Side-chain preferences of a minibinder against RuvA

The target was RuvA from Alphaproteobacteria, a subunit of the complex that drives Holliday junction branch migration. The site lay mainly on helices and adjoining loops near the C-terminal end of the sequence used, where hydrophobic side chains sit alongside charged ones.

Target sequence: MSCPSSTTGPQPIGSGGSAVIAWLTGVVKLKKSQALVLDVRGVGYLVHVGQQVLAKYNMDASIDLYVETIVREDALTLYGFENLQTQDLFNLLHSVQGVGPRLALGILDQLSPGDLARAVQLADVHMFKPVSGVGPKLASRLVGELKDKLPPIFEGDLTQTKATEQVVRTEFQSDVVSALINLGFPEARSRQVVVKISQDHAGEGFEDLLRLALKELSHG

The starting binder, a helical design of 64 residues: SSEEYRIRMMKKTLRVVARMMYEDPGMFSREQRIRMRFMAYYILEKERNEEVRRLAQEVYDLAQ

Predicted complex (target, then binder):
């Protein structure tokens, strides 16, 4: 019943050639120190996940994960994420020299997306101190390389800098994106469409923006 | 309150979707209609506001 909203989501542009598995829905049948074994219609998949996911789901729980496939010499390894934002950050971290997939998960276990953005924006290498495997040299590299690669997601509080003048308009854009996600449309495309529609239709209300966005998303 | 705002926005969303489905049944793909039907069913399971439930039922029926 609640599965369909996850089915449409993840079409991230993977870095590693062909994505074989984009997401998995299954039942947790085994927990390991950094992975779950999911029973998916009788097939057991070993999926590496962060500690927050491990703590959240017990044996026999149902789970939906976005999946990143990492291909190495003799191994194909699945990494699972509860949402697209975390998957995108994993890929970005993994793109930095010296950051393997396990270390990327370790960084995300210790630093929220907001913490990571602040660390990079402020060049605060000390925020990586809790992360096992990130020394001073790697922390400096992370800050330097991610500065130009992190999407300007927010901002600290910059989205709120025009709080009093155009707050209603900003709130409608966010509300329209949320509505689209709840209707099963992909978040990234929904945001792109809403930004475009809002630029072309300044001053429109929530219902008109939603209608225009739905028209755009329903057809190519 | 934030709960009242959430309910109001949910009503508005459901009204827009129902109207678009009624006026142009072919606008949404089969997969999109299936997802909207599941969303409507989920709302019917979780929400108690009477008008939200009525609108969700309408979307569910139209998304066949």

All structures and outcomes here were computed, so each verdict reflects a prediction about the interface and no affinity was measured.

In the starting model, the binder's first helix laid T13, V16, V17 and M20 across a target surface that included L183, L210 and L214. The following loop put binder F28 against target L214 and S218, and the second helix covered target L183, G184 and F185. Each mutant was made from the best design so far, the incumbent, and compared with it.

The first mutant carried F38L, in the binder's second helix, where the phenylalanine had no stable contact with the target. Predicted affinity was about the same, and the starting design stayed. The leucine rested against target Q85, L89 and P151, while binder R37 reached target L84 and binder Y60 hydrogen-bonded to target Q85. These extra contacts brought no evident benefit, which suggests that this neighbouring patch contributed little.

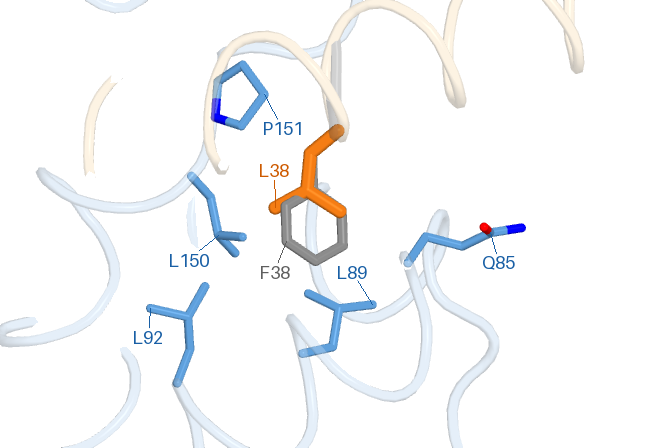
F38L, with the old side chain in gray, the new one in orange, and target Q85, L89, L92, L150 and P151 in blue. Dashes in these pictures mark polar contacts in a single prediction; only those that persist from model to model count as bonds in the text.

V17A shortened a first-helix side chain that lay against target L183. The modelled interface improved greatly, and this mutant became the incumbent. Alanine still touched L183, but the binder shifted. Its F28 gained target F185, and its M27 exchanged target K215 for S218 and formed a backbone-to-backbone hydrogen bond with target H219. The branched valine had probably held the binder slightly off the surface, so that a smaller residue let the loop settle. Alanine's stronger preference for helices may also have helped.

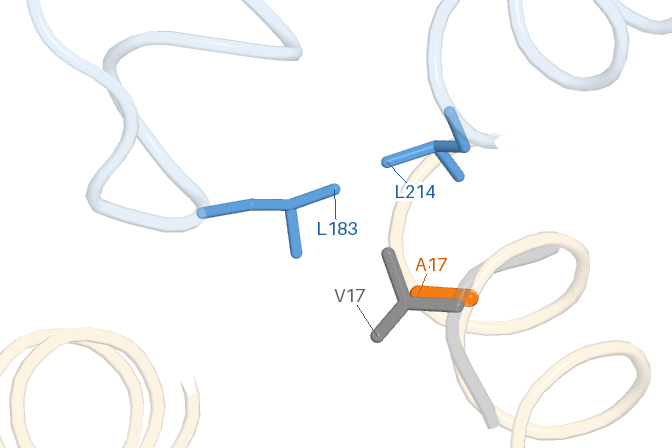
V17A on the binder, shown with target L183 and L214.

In the binder's loop, S29N replaced a serine that touched target H219. There was no appreciable change in predicted affinity, so serine was retained. Asparagine kept the contact and added a hydrogen bond to H219 as the pose shifted. A hydrogen bond near the edge of an interface competes with water, which may be why this one bought nothing.

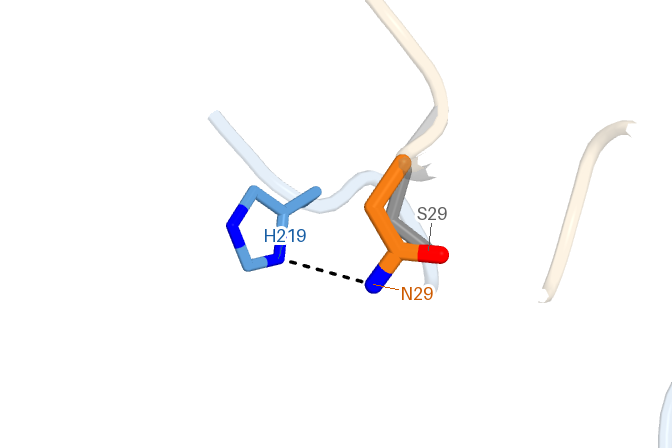
S29N beside target H219.

L14E put an acid in the first helix, in place of a leucine that only grazed target L183. Predicted affinity was lower, and the mutation was dropped. The glutamate found no lasting partner. In the altered pose, binder R15 gained a salt bridge with target E207, but binder R19 came close to the like-charged target R211. Binder A17 also lost target L183, and binder M27 lost target S218 and H219. A charge beside a hydrophobic patch plausibly disturbed the seating that had come with V17A.

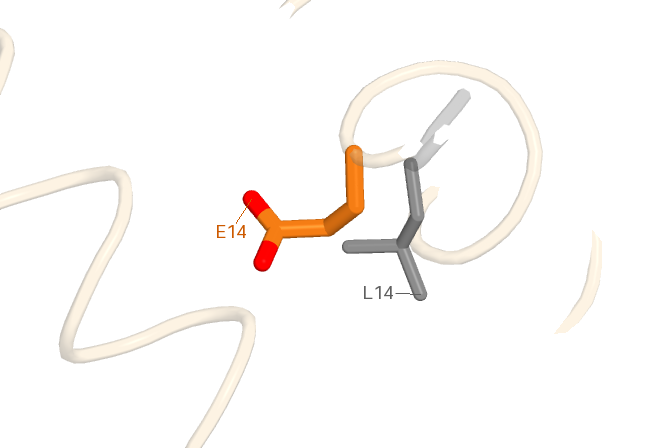
L14E, with no target residue near enough to be drawn.

R35G removed a second-helix arginine that lay against target G184 and hydrogen-bonded to the backbones of target D148 and G184. The modelled interface was about as good as before, and the incumbent stood. Glycine only brushed target L183 and G184, while a shift in pose brought binder M27 onto target K215. Either the arginine's hydrogen bonds were worth little or the rearrangement made up for them.

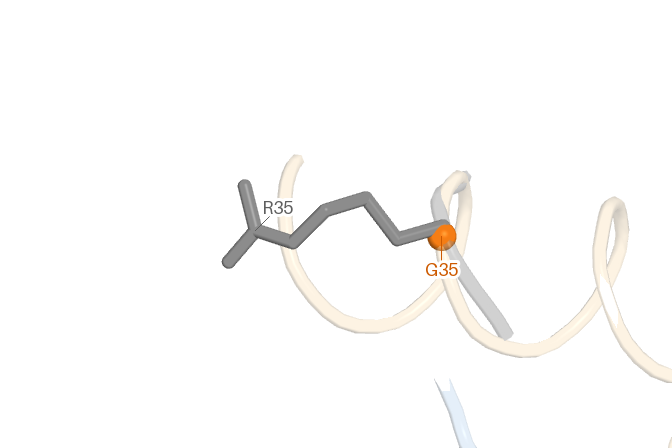
R35G, with no target residue within drawing distance.

On the third helix, Y60R replaced a tyrosine that touched target L84. Predicted affinity held roughly level, and the mutation was not kept. Arginine made no persistent contact, so the tyrosine's packing on L84 appeared to be dispensable.

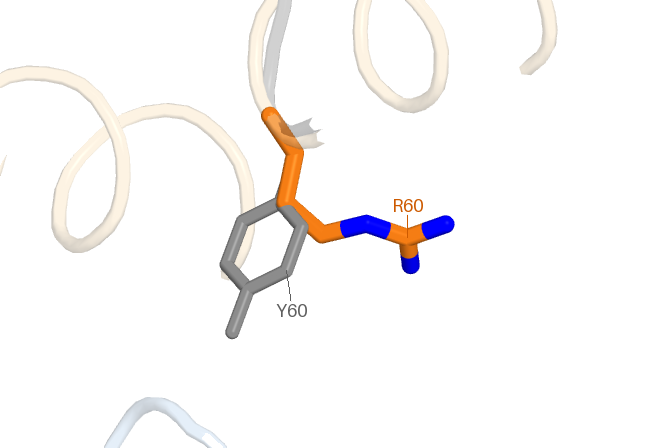
Y60R, with no target residue close enough to show.

F28Y added a hydroxyl to the loop phenylalanine that sat among target F185, L214 and S218. The modelled interface deteriorated severely, and phenylalanine stayed. The mutant could not be placed reliably on the target, so there were no new contacts to interpret. One possibility is that this largely hydrophobic spot accommodated a longer, polar-tipped ring poorly.

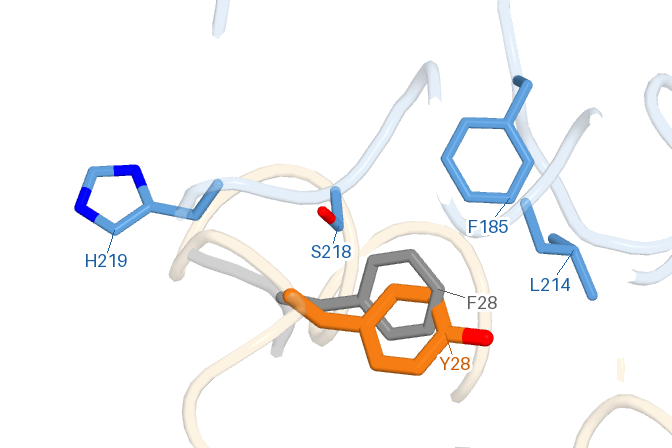
F28Y laid onto the incumbent's pose, with target F185, L214, S218 and H219.

F38N changed a second-helix phenylalanine that, in the incumbent's pose, now contacted target Q85, D88, L89 and P151. Predicted affinity was essentially unchanged, leaving the incumbent in place. Asparagine had no consistent contact, and the binder moved so that its Y42 met target P152. Together with F38L, this suggested that the interface did not depend on an aromatic ring at position 38.

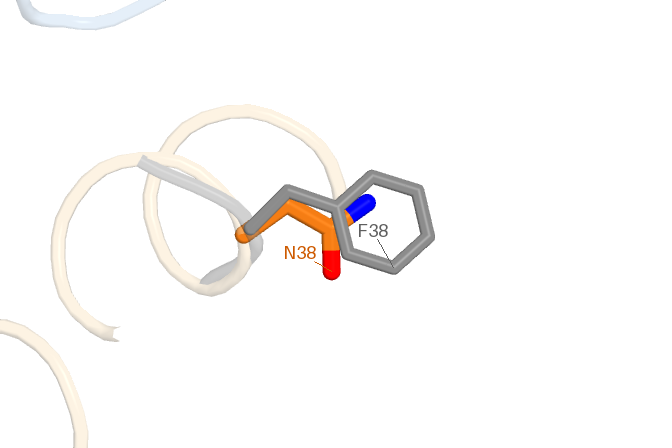
F38N, with no target residue near enough to appear.

Q64L altered the binder's C-terminal residue, which had no regular contact with the target. The modelled interface neither improved nor deteriorated to any real degree, and glutamine was kept. Leucine found no partner either, as might be expected at a free chain end, although binder M39 picked up target F154 in a shifted pose.

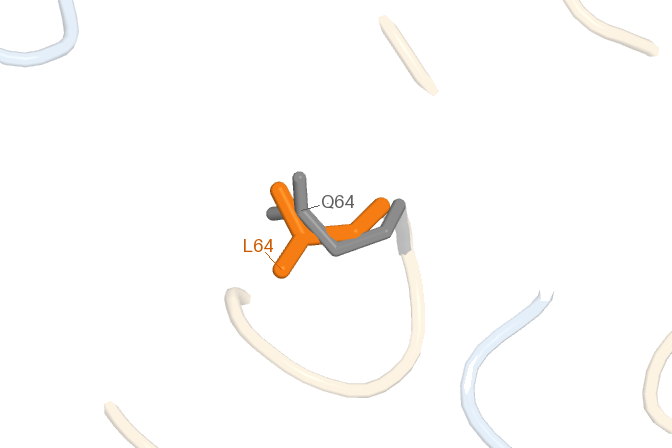
Q64L, with no target residue in drawing range.

R19E reversed a charge on the first helix. The arginine had no steady partner in the incumbent, though it had been near target R211 in the starting model. Predicted affinity was higher, and the mutation was carried forward with V17A. Glutamate formed a salt bridge with R211, so the likely reason was that a potential repulsion had become an attraction. The pose also adjusted, bringing binder F38 onto target L150 and letting binder Y60 hydrogen-bond to the backbones of target L84 and Q85.

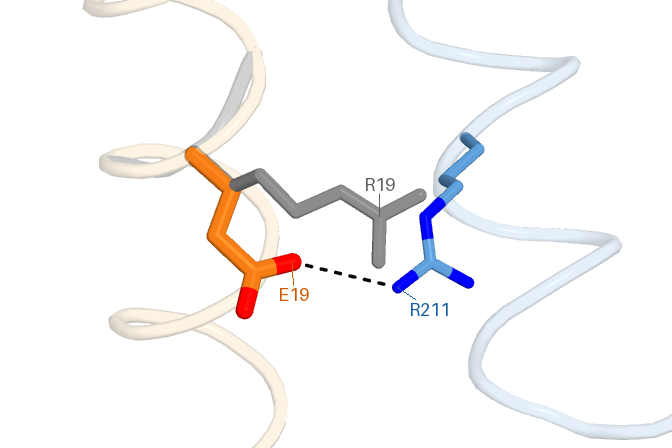
R19E shown with target R211.

F28Y was then made in this new background, where the phenylalanine again lay against target F185, L214 and S218. Predicted affinity came out far lower, and the mutation was rejected. This time there was a pose to inspect: tyrosine kept those neighbours and hydrogen-bonded to the backbone of L214, while binder Y60 lost its contacts with target L84 and Q85. The contacts alone did not explain so large a drop. Since tyrosine fared badly in both backgrounds, the cost of fitting and desolvating its hydroxyl may have outweighed any bond it made.

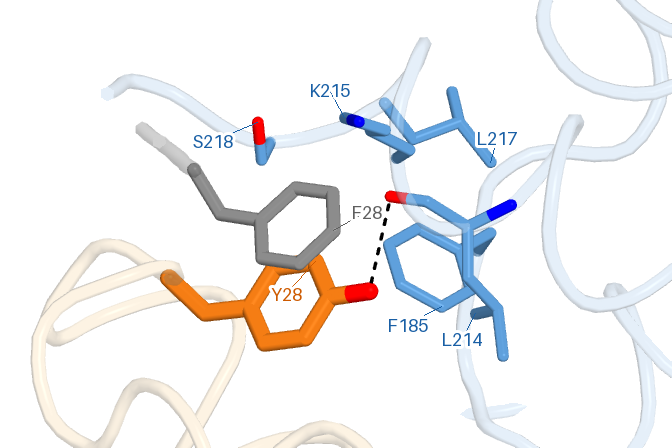
F28Y among target F185, L214, K215, L217 and S218.

M20A cut back a first-helix methionine that stretched across target R211, L214 and K215. A large deterioration of the modelled interface followed, so methionine was retained. Alanine scarcely reached L214. The binder shifted and its M10 and T13 gained target F154, but its F28 lost target S218, and the hydrogen bonds from binder M27 to target H219 and from binder R35 to target G184 disappeared. The long methionine probably both filled space over L214 and helped hold the adjacent loop in position.

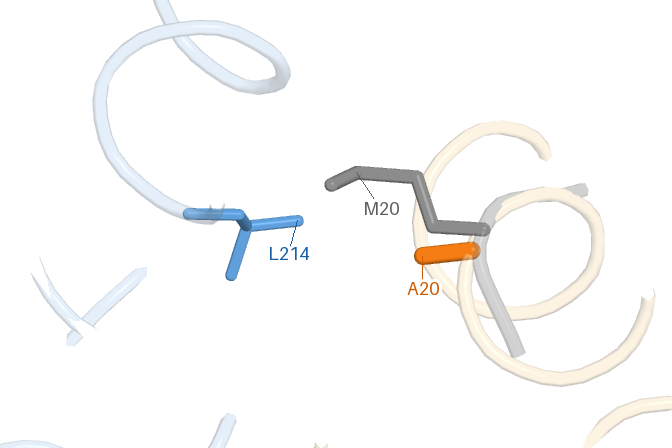
M20A shown with target L214.

In the second helix, Y41R replaced a tyrosine that leaned on target Q85. The mutant's predicted affinity was similar to the incumbent's, and it was set aside. Arginine made no stable contact, and the shifted binder lost the packing of its M36 on target F185 and its F38 on target L89, along with a salt bridge from its R37 to target D88. Those contacts were apparently not essential.

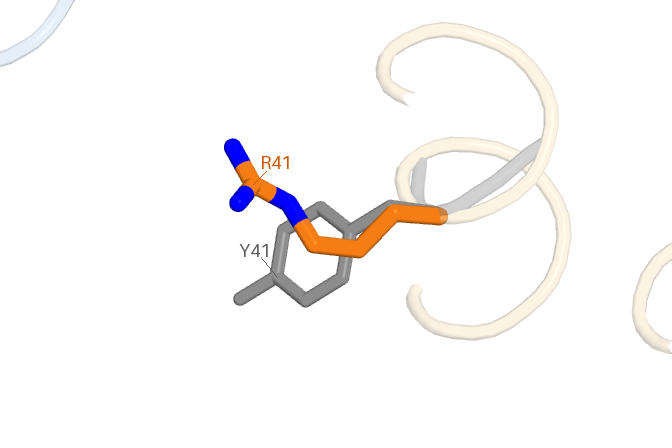
Y41R, with no target residue close enough to be included.

L14F placed an aromatic ring on the first helix, where leucine still made only glancing contact with target L183. The modelled interface improved, and this mutant took over as incumbent, keeping V17A and R19E. Phenylalanine packed more fully against L183. As the pose adjusted, binder F38 exchanged target L89 for D64, binder T13 lost target L210, and binder R37 lost its salt bridge with target D88. Better coverage of L183 seems the likeliest source of the gain, and a preference for hydrophobic bulk here would also fit the result with glutamate.

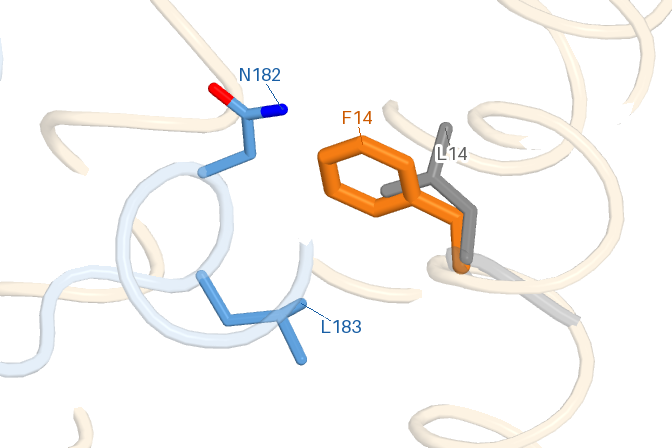
L14F beside target N182 and L183.

E31H changed a glutamate near the start of the second helix that touched target W23. Predicted affinity hardly moved, and glutamate stayed. Histidine had no lasting contact, and binder F38 lost target D64 as the pose shifted, suggesting that neither peripheral contact mattered much.

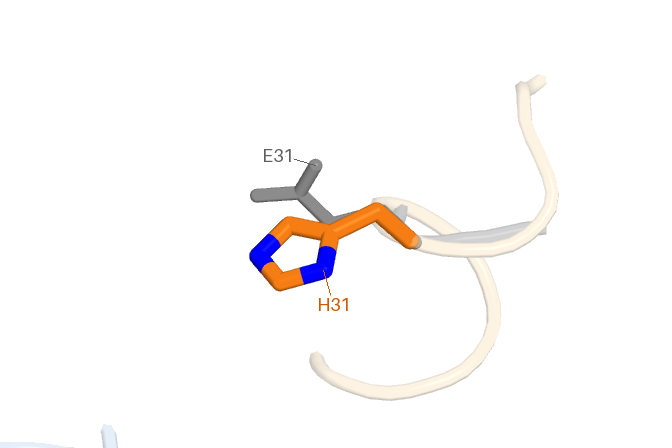
E31H, with no target residue near enough to display.

M39Q put a polar side chain of similar length in place of a second-helix methionine lying against target N182 and L183. The modelled interface was comparable, and the incumbent was kept. Glutamine held both contacts, added target G184 and hydrogen-bonded to the backbone of target F154. Binder I43 gained target N182, while binder R35 lost its packing on G184 and binder F38 left target D64. The gains and losses may simply have cancelled.

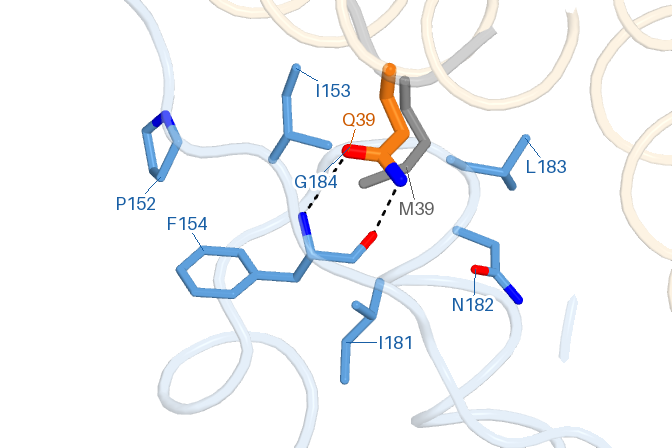
M39Q with target P152, I153, F154, I181, N182, L183 and G184.

The best design of the series carried L14F, V17A and R19E, and its predicted affinity was far higher than that of the start, with a confidently modelled interface.

Its sequence: SSEEYRIRMMKKTFRVAAEMMYEDPGMFSREQRIRMRFMAYYILEKERNEEVRRLAQEVYDLAQ

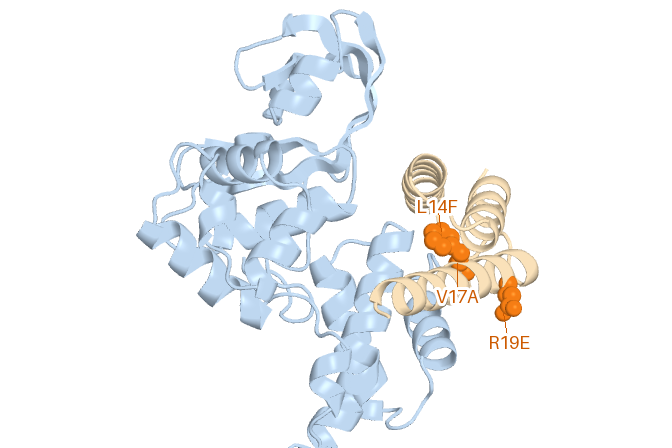
The whole final complex, with the target in pale blue, the binder in pale orange, and the side chains changed by L14F, V17A and R19E as orange spheres.

Taken together, the predictions favored a binder whose first helix and following loop fitted closely over target L183, F185 and L214. Size had to suit each binder position: a small alanine at 17, a larger hydrophobic ring at 14, a long methionine at 20 and a phenylalanine at 28. Beside that core, they favored an acid at binder position 19 to pair with target R211. Binder Y5, T13, R15, V16 and M27 also contacted the target in the final model, but were never varied, so their preferences remained untested.

The predictions disfavored valine at binder position 17, glutamate at 14, arginine at 19, and especially alanine at 20 or tyrosine at 28. They were largely indifferent to the substitutions tried at position 29, along the second and third helices and at the C-terminus, even when contacts came or went. For this target, they favored close hydrophobic fit and a matching charge next to it over the mere addition of hydrogen bonds or peripheral contacts.